The nanobody covers a patch of helices and loops, where acidic side chains mix with hydrophobic ones, on the NADH-FMN oxidoreductase RutF from Balneolaceae. All structures and binding effects here are model predictions, and experiments might show otherwise.

Target: MEHSVCISRADIDDMDRVHRLKLINGLSGFKSANLIGTGSKEDGENLAVFSSFIHLGSDPPLLGCILRPNTVPRHTWNNIKSEGWYTVNHINEDIYEQAHQTSGKYHKEISEFDVSDLTPWYSKKCTAPYVNESRINIGLKPIEKHMIEANQTMLLVGSIQEVWLNRSFIDTDGFLDIEKAGTVAVSGLDGYHSTSLLDKLDYVRVENEKSREEKE

Starting nanobody: EVQLLESGGGLVQAGDSLRLSCAASGRREGAILMGWFRQAPGKEREFVAAIKRSRETEYYADSVKGRFTISRDNAKNTVYLQMNSLKPEDTAIYYCAALVRPSTPGGRLKGPEYYWGQGTQVTVSS

Predicted structure:
């Protein structure tokens, strides 16, 4: 390496607040970019950008996300509890600016759908609003919550109940091609990125003992 | 800039009704919502009601649901707050507010901002 620097914990603690925020939020790399739909048609519709969604498992099919108690989690979590449903909607290259506007501090009675000019819609089963302009929509029920004591955040575990998408986004081998959907990634708090697939690599196989024994 | 002028405040008895008006003038092209907030002495400003520029969406604070009705006359660029069954707890300065997205021709979409009127006093005596 031509050059490197160590930024120690002490250095981080002494950093200007804005510089520290930008550095630390960038260290986790590219993150998923989603809109969470909460509430209901009758009780008010809410929408927020989240970049903390993570894969938790395929069987059962689970997604996780982090909710912070001192941000809009009062609206988000309370709506999830009362309805028993929430939605996750991929942010795409056509709507990322509108989605970003949902991060503003609006009064709780004002719907972020109106602020962003995004359109809610509902399936027969899900009581929470989906985003019409999103091309991959996921309906979830909350099943677990876990407190992270280090900073008093909550990990919410959601059980995937339904997925809405154009079938053309699923390749013949089952690969979900989110680039066809125009799905974007986020870096830091505000960097939105298109992606380019580098490669789809084969499963790494190691010759098993059974196969070797048969050769012999 | 958007300018907002409130009228209709006054002194009334508990149980009475009042109708507030908010006339909007100036540049209104990015207005998403118009509505009302109120501030009682010694308290923080709180949301009361809002209406989307289309007539499809009305928002109300829980404390006023069923008693207050927000409406709009687009020809006059005026938003109304009909306040029925007034209580002493409704005593406050009522501020008209507009949530407006700035115009950015050829530029990036900017976040909406609140614009505020001067306020009109509503006093409800018991």
């Amino acid at each position: 390496m031509e050059h490197s620097v160590c930024i120690s914990r002490a250095d981080i603690d002494d950093m200007d607040r804005v510089h520290r925020l930008k550095l630390i939020n960038g260290l986790s790399g590219f993150k998923s970019a989603n809109l969470i739909g909460t509430g209901s048609k009758e009780d008010g519709e809410n929408l927020a950008v989240f970049s903390s969604f993570i894969h938790l498992g395929s069987d059962p099919p689970l997604l996780g996300c982090i909710l912070r108690p001192n941000t809009v989690p009062r609206h988000t979590w309370n709506n999830i509890k009362s309805e028993g449903w929430y939605t996750v909607n991929h942010i795409n290259e056509d709507i990322y600016e509108q989605a970003h506007q949902t991060s503003g501090k609006y009064h709780k009675e004002i719907s972020e759908f109106d602020v962003s000019d995004l359109t809610p819609w509902y399936s027969k089963k899900c009581t929470a609003p989906y985003v019409n302009e999103s091309r991959i929509n996921i309906g979830l029920k909350p099943i677990e919550k876990h407190m992270i004591e280090a900073n008093q955040t909550m990990l919410l575990v959601g059980s995937i109940q339904e997925v809405w998408l154009n079938r053309s986004f699923i390749d013949t081998d089952g690969f979900l091609d989110i680039e066809k959907a125009g799905t974007v990634a986020v870096s830091g708090l505000d960097g939105y990125h298109s992606t380019s697939l580098l490669d789809k690599l084969d499963y790494v196989r190691v010759e098993n003992e059974k196969s070797r024994e048969e050769k012999e | 800039e958007v300018q907002l002028l409130e009228s209709g405040g006054g002194l009334v008895q508990a149980g009475d009704s009042l109708r507030l008006s908010c006339a909007a003038s100036g540049r209104r092209e990015g207005a998403i919502l118009m509505g009302w907030f109120r501030q009682a002495p010694g308290k923080e400003r709180e949301f009361v009601a809002a209406i989307k520029r289309s007539r499809e969406t009305e928002y109300y604070a829980d404390s006023v649901k069923g008693r207050f009705t927000i409406s709009r006359d687009n020809a006059k660029n005026t938003v109304y707050l009909q306040m029925n069954s007034l209580k002493p707890e409704d005593t406050a300065i009522y501020y008209c507010a507009a949530l407006v997205r700035p115009s950015t021709p050829g530029g990036r979409l900017k976040g909406p901002e609140y614009y505020w009127g001067q306020g009109t006093q509503v006093t409800v005596s018991s």

Numbering runs sequentially along each chain, not by an antibody scheme. Each mutant is built on and compared with the baseline, the best binder so far.

## Mutant 1

Binder Ile32 and Lys52 rest on target Asp114, the lysine forming a salt bridge. Binder Lys110 grazes target Gln101, and Pro112 meets target Tyr106 and Val115. Is I32T/K52S/K110I/P112M an improvement over the starting design?

Prediction: Yes, an improvement, and it becomes the baseline. Ser52 hydrogen-bonds to target Asp114, Ile110 meets target Glu97, and Met112 also reaches target Gln101. Binder Arg55 gains salt bridges to target Glu45 and Asp114, perhaps replacing the lysine's charge, though no substitution is tested alone.

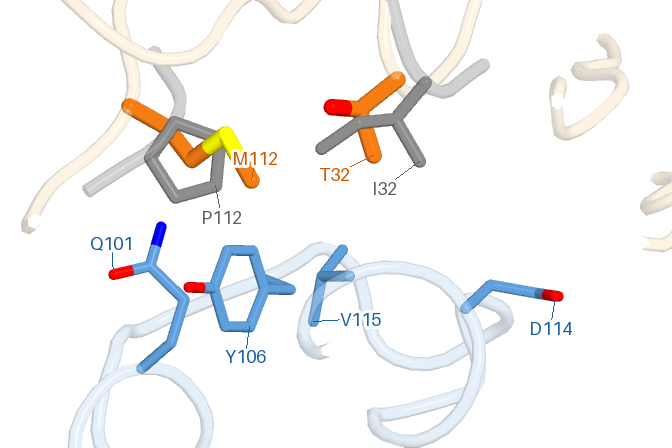
P112M and I32T with target Gln101, Tyr106, Asp114 and Val115 (old side chains gray, new orange, target blue). These views use one predicted model apiece and draw its polar contacts as dashes; the discussion ignores those that don't recur across predictions.

## Mutant 2

Binder Ser54 in CDR2 hydrogen-bonds to target Asp117, while Leu109 in CDR3 brushes target Gln101. Is S54R/L109I deleterious to binding?

Prediction: No, it is neutral, and the baseline stays. Arg54 forms a salt bridge with target Asp117, but binder Gly111 loses its backbone hydrogen bond to target Gln101. These changes may cancel.

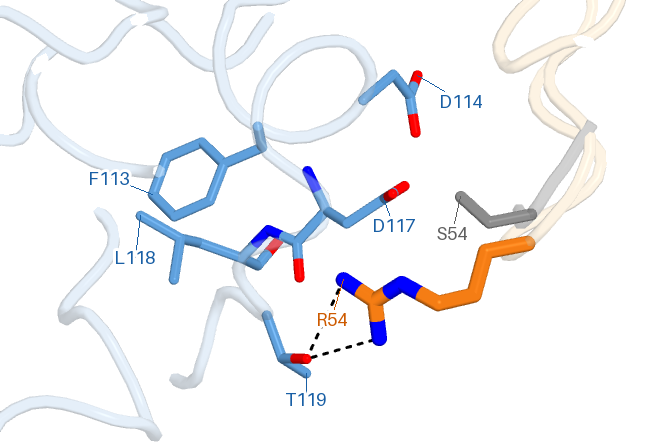
S54R with target Asp117, Leu118 and Thr119.

## Mutant 3

Binder Thr57 hydrogen-bonds to target Asp114, and Arg108 pairs with target Glu97. Would T57H/R108Y help or hurt the interaction?

Prediction: Hurt, badly. No reliable complex emerges. Histidine may crowd the aspartate, and tyrosine cannot keep the salt bridge.

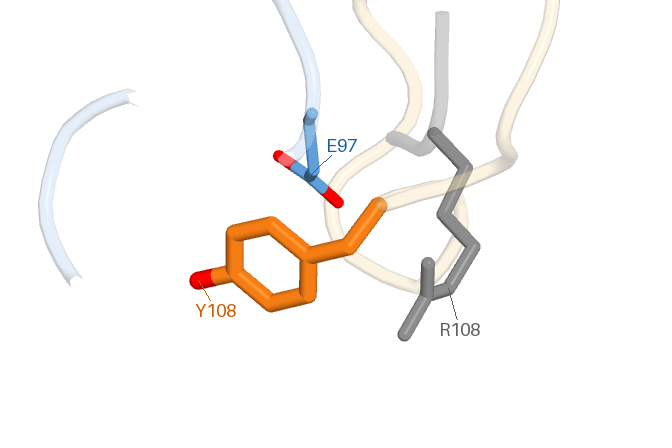
R108Y with target Glu97.

## Mutant 4

Binder Leu33 and Tyr59 contact target Ile110, with the tyrosine also hydrogen-bonding to target Ser111 and Asp114. Binder Arg55 pairs with target Glu45 and Asp114, and Arg101 with target Asp117. Does L33V/R55Y/Y59V/R101Y improve on the baseline?

Prediction: No, it is a large step backward. The binder cannot be placed with confidence, plausibly because so many partners of the acidic patch disappear together.

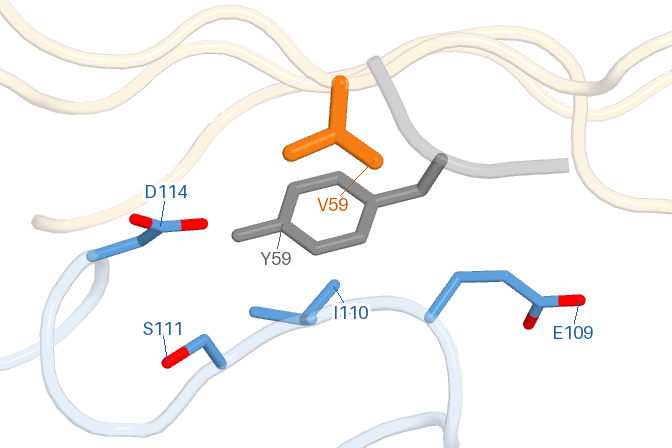
Y59V with target Glu109, Ile110, Ser111 and Asp114.

## Mutant 5

Binder Thr57, Arg101 and Arg108 engage target Asp114, Asp117 and Glu97 respectively, while Leu109 skims target Gln101. Is T57S/R101S/R108V/L109F deleterious to binding?

Prediction: Yes, severely. No convincing binding mode remains, and the loss of positive charge facing an acidic surface is a likely cause.

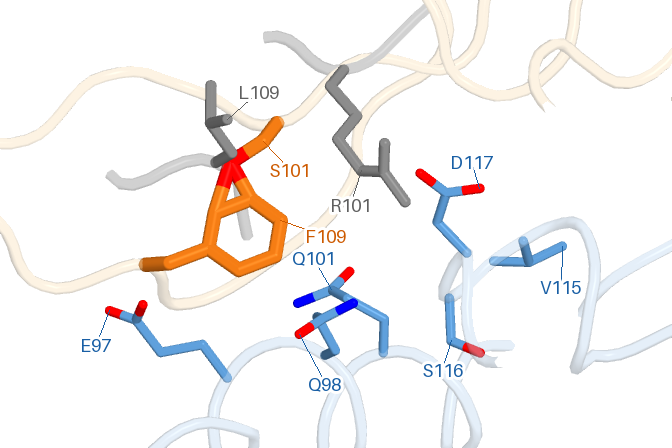
R101S and L109F with target Glu97, Gln101, Val115 and Asp117.

## Mutant 6

Binder Ser52 hydrogen-bonds to target Asp114, and Leu99 lightly touches target Tyr106. Would S52K/L99A help or hurt?

Prediction: Hurt, greatly, leaving no trustworthy complex. The original lysine may no longer fit now that binder Arg55 engages the same aspartate, or alanine may leave CDR3 poorly supported.

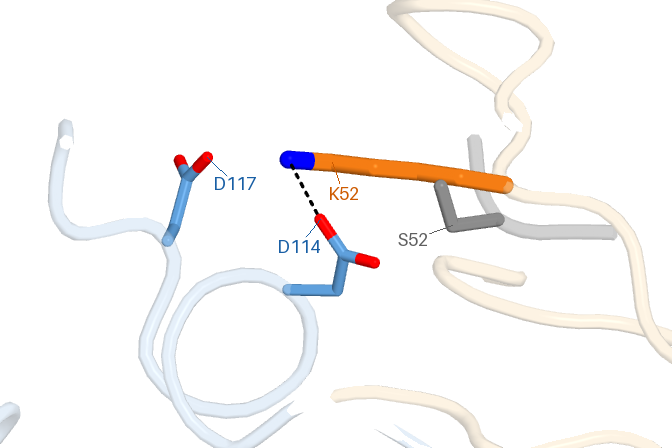
S52K with target Asp114 and Asp117.

## Mutant 7

Binder Leu33 in CDR1 lies against target Ile110, and Ser54 hydrogen-bonds to target Asp117. Is L33I/S54R an improvement for binding?

Prediction: Yes, and both substitutions carry forward. Ile33 keeps the leucine's contact. Arg54 forms a salt bridge with target Asp117 and hydrogen-bonds to target Thr119 and the backbone of Asp117 and Leu118. Since S54R is neutral alongside L109I, its value may depend on the accompanying substitution.

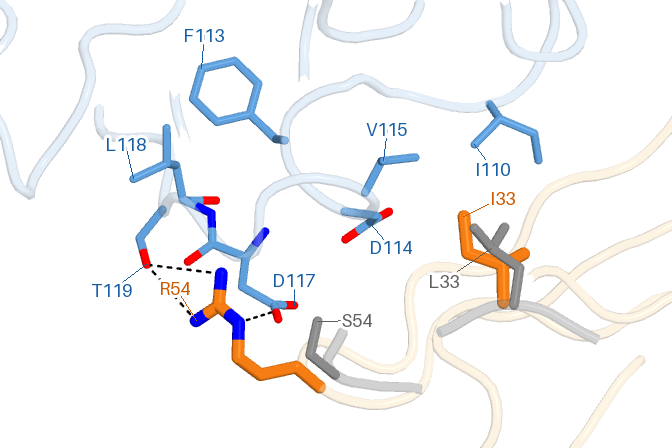
S54R and L33I with target Ile110, Asp117, Leu118 and Thr119.

## Mutant 8

Binder Arg101 pairs with target Asp117 and hydrogen-bonds to the target's Val115 backbone, while Leu109 grazes target Gln101. Is R101F/L109I deleterious to binding?

Prediction: Yes, deleterious. Phe101 settles against target Gln101, which may not repay the arginine's lost bonds. Binder Ile110 also leaves target Glu97, and binder Gly111 loses its hydrogen bond.

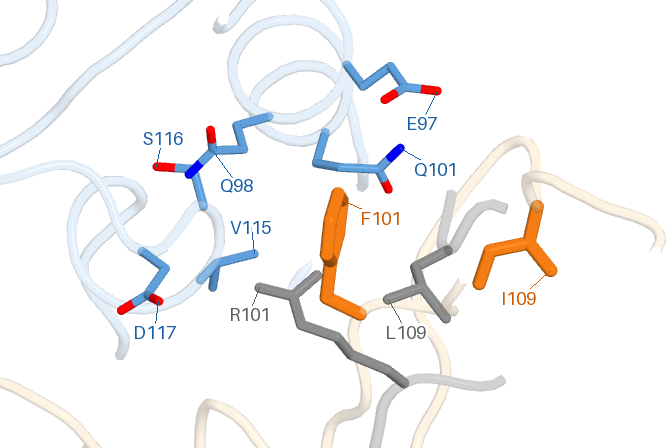
R101F and L109I with target Glu97, Gln101, Val115 and Asp117.

## Mutant 9

Binder Ser103 has no stable target contact, Arg101 holds target Val115 and Asp117, and Leu109 brushes target Gln101. Would R101F/S103R/L109I help or hurt?

Prediction: Hurt. Phe101 and Ile109 both meet target Gln101, but Arg103 finds no partner. A charge placed there apparently cannot replace the one removed.

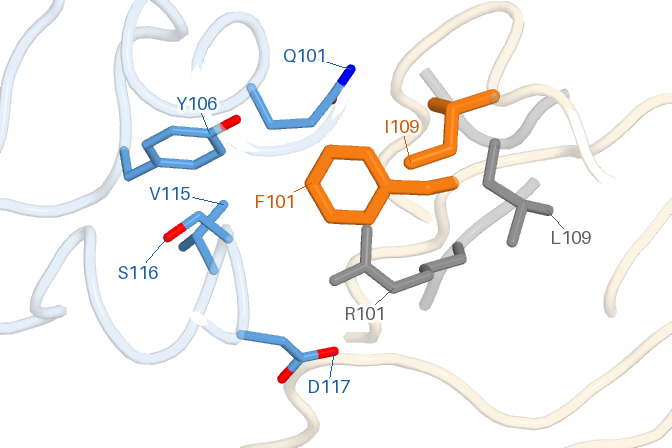
R101F and L109I with target Gln101, Tyr106, Val115 and Asp117.

## Mutant 10

Binder Pro105 in CDR3 makes no lasting contact with the target. Does P105S improve on the baseline?

Prediction: No, it is on par and is not kept. Serine makes no lasting contact either, which probably explains the tolerance.

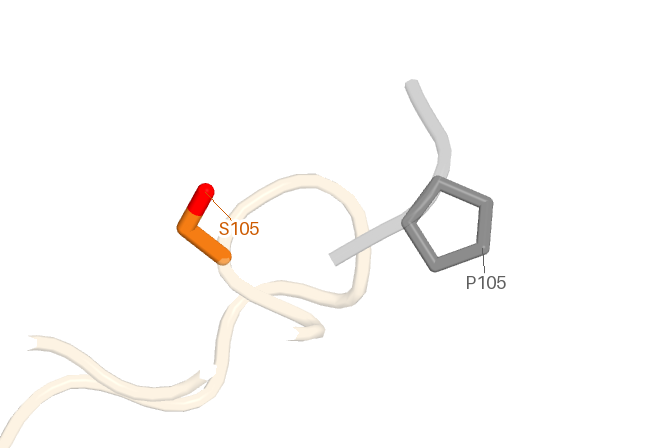
P105S, with the old binder overlaid on the new pose and no target residue nearby.

## Mutant 11

In the binder's CDR3, Pro102 has no regular target partner, Leu109 grazes target Gln101, and Tyr114 grazes target His107. Is P102K/L109I/Y114V deleterious to binding?

Prediction: No, it is advantageous and becomes the baseline. Ile109 nestles against target Glu97, Gln98 and Gln101, while Lys102 and Val114 lack steady contacts. Earlier mutants containing L109I bring no gain, so the other substitutions may reposition the loop.

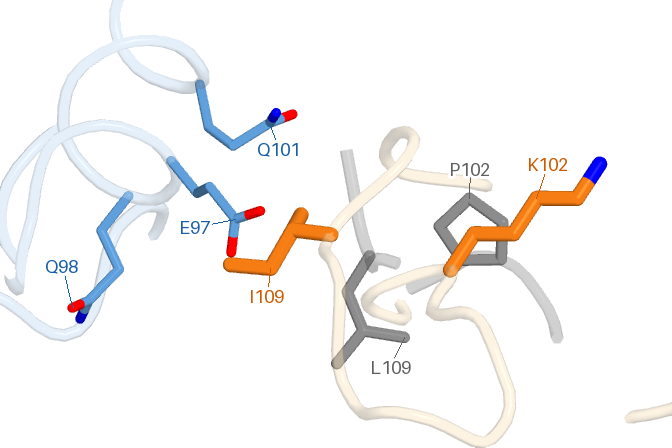
L109I and P102K with target Glu97, Gln98 and Gln101.

## Mutant 12

Binder Arg101 still bonds to target Asp117 and the Val115 backbone. Would R101F alone help or hurt?

Prediction: Help, and it is kept. Phe101 lies across target Ser116 and Asp117, while binder Thr32 takes over the hydrogen bond to target Val115. Only P102K and Y114V separate this design from mutant 8, suggesting that one or both let the loop seat the ring productively.

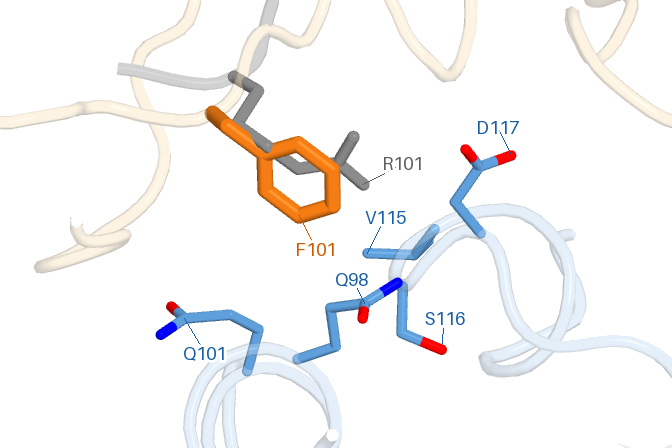
R101F with target Gln101, Val115, Ser116 and Asp117.

## Mutant 13

Binder Ile33 contacts target Ile110, Asp114 and Val115. Binder Phe101 covers target Ser116 and Asp117, and Ile109 meets target Glu97 and Gln101. Is I33L/F101L/I109L an improvement?

Prediction: No, it is a major setback. Leu33 retains only target Ile110, Leu101 merely grazes target Val115, and Leu109 leaves target Gln101. Binder Thr32 also loses its hydrogen bond. Shape seems to matter here beyond hydrophobicity.

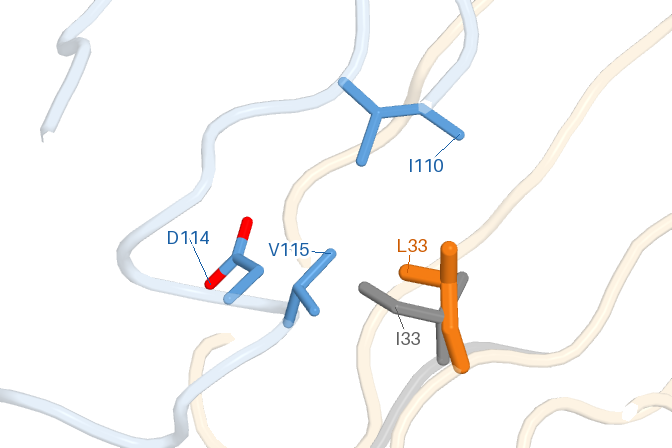
I33L with target Ile110, Asp114 and Val115.

## Mutant 14

Binder Thr32 bonds to the target's Val115 backbone, Ala50 skims target Ile110, Arg53 pairs with target Asp117, and Met112 rests on target Gln101 and Tyr106. Is T32I/A50D/R53H/M112H deleterious to binding?

Prediction: Yes, strongly, and no dependable complex forms. Losing threonine's hydroxyl and shifting toward negative charge near an acidic surface may both contribute.

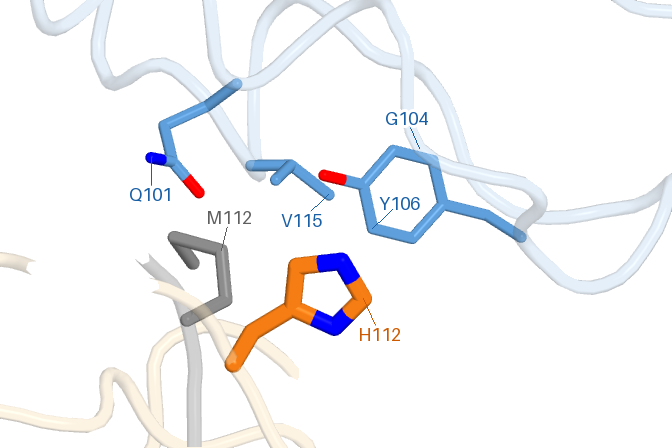
M112H with target Gln101, Gly104, Tyr106 and Val115.

## Mutant 15

Binder Gly30 in CDR1 and Glu56 in CDR2 have no consistent target contacts. Would G30S/E56G help or hurt?

Prediction: Neither, really, so the baseline stands. The new residues also stay unengaged, and added packing by binder Thr32 and Phe101 brings no evident benefit.

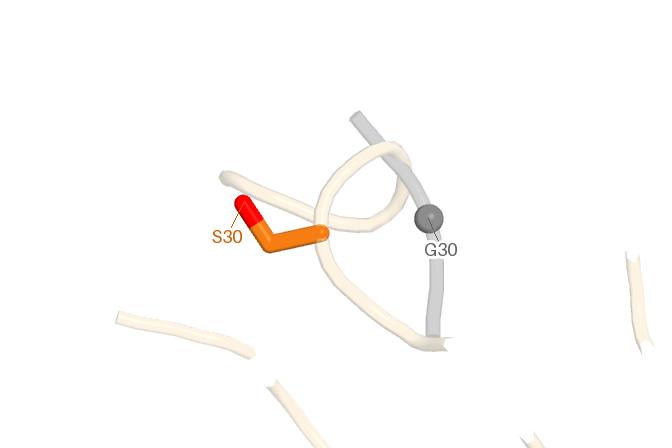
G30S, with the old binder overlaid on the new pose and no target residue in range.

## Mutant 16

Binder Ala31 in CDR1 lacks a steady contact, while Arg53 in CDR2 forms a salt bridge with target Asp117. Does A31I/R53W improve on the baseline?

Prediction: Yes, and it becomes the baseline. Neither new residue holds the target. Binder Thr32 gains packing on target Val115, while Ile33 leaves target Ile110. These contacts do not explain the gain.

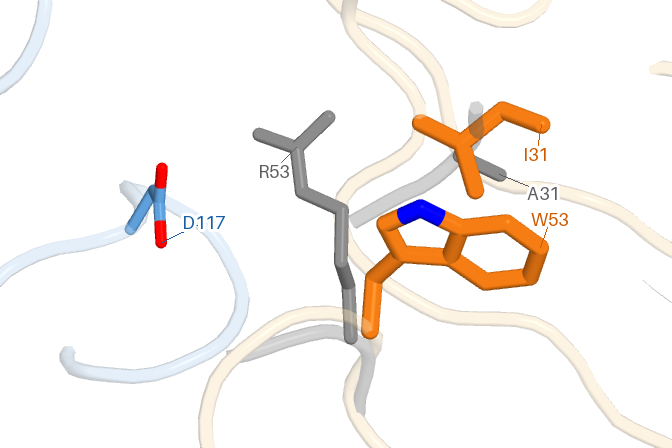
R53W and A31I with target Asp117.

## Mutant 17

Binder Thr32, Ile33 and Leu99 all contact target Val115, and Arg55 pairs with target Glu45 and Asp114. Is T32D/I33F/R55N/L99Y deleterious to binding?

Prediction: Yes, severely, with no credible placement of the binder. The rings may crowd the valine, and the more negative charge probably suits this surface poorly.

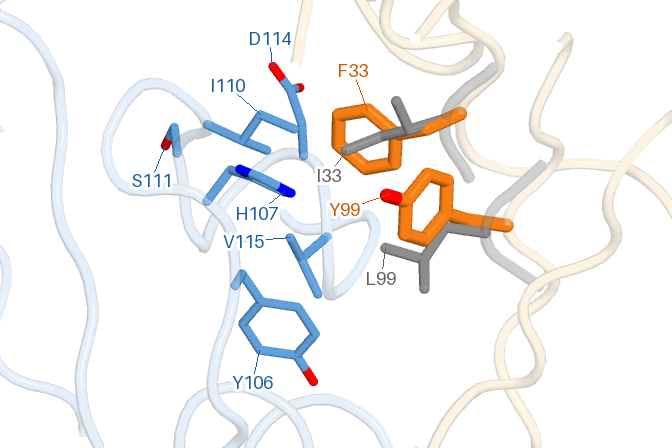
I33F and L99Y, overlaid on the earlier design's pose, with target Tyr106, Ile110, Asp114 and Val115.

## What does this target want from a binder?

Mutant 16 is the best design, predicted to bind far better than the start. It carries A31I, I32T, L33I, K52S, R53W, S54R, R101F, P102K, L109I, K110I, P112M and Y114V.

Final nanobody: EVQLLESGGGLVQAGDSLRLSCAASGRREGITIMGWFRQAPGKEREFVAAISWRRETEYYADSVKGRFTISRDNAKNTVYLQMNSLKPEDTAIYYCAALVFKSTPGGRIIGMEVYWGQGTQVTVSS

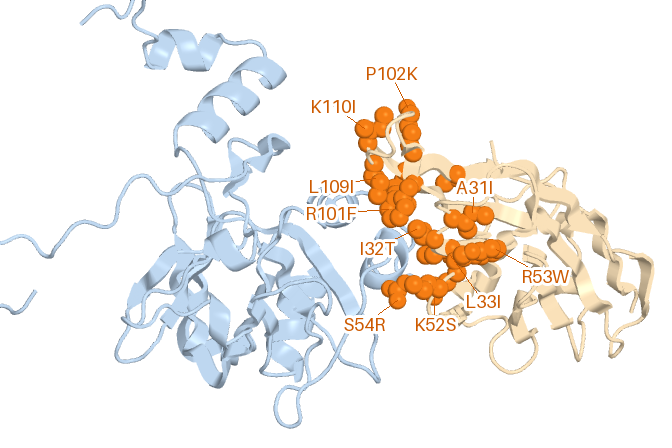
The final complex, with the target pale blue, the binder pale orange and changed side chains as orange spheres.

The predictions favor hydrogen-bond donors and positive charges facing the target's acids. Binder Ser52, Thr57 and Tyr59 offer hydroxyls to target Asp114. Binder Arg55 pairs with target Glu45 and Asp114, Arg54 with target Asp117 and Glu133, and Arg108 with target Glu97.

They also favor closely fitted packing. Binder Thr32, Ile33 and Leu99 surround target Val115, with the threonine bonding to its backbone. The binder's aromatic Phe101, branched Ile109 and flexible Met112 gather around target Gln101, while framework Phe47 covers target His107 and Glu109. Phenylalanine at binder position 101 is favored only after other CDR3 changes.

The predictions disfavor removing several polar partners together, or exchanging the fitted hydrophobic residues for leucines as a group. Combinations that bring aspartate to the interface also fare poorly. Most of these preferences come from grouped substitutions, so each may depend on its neighbors.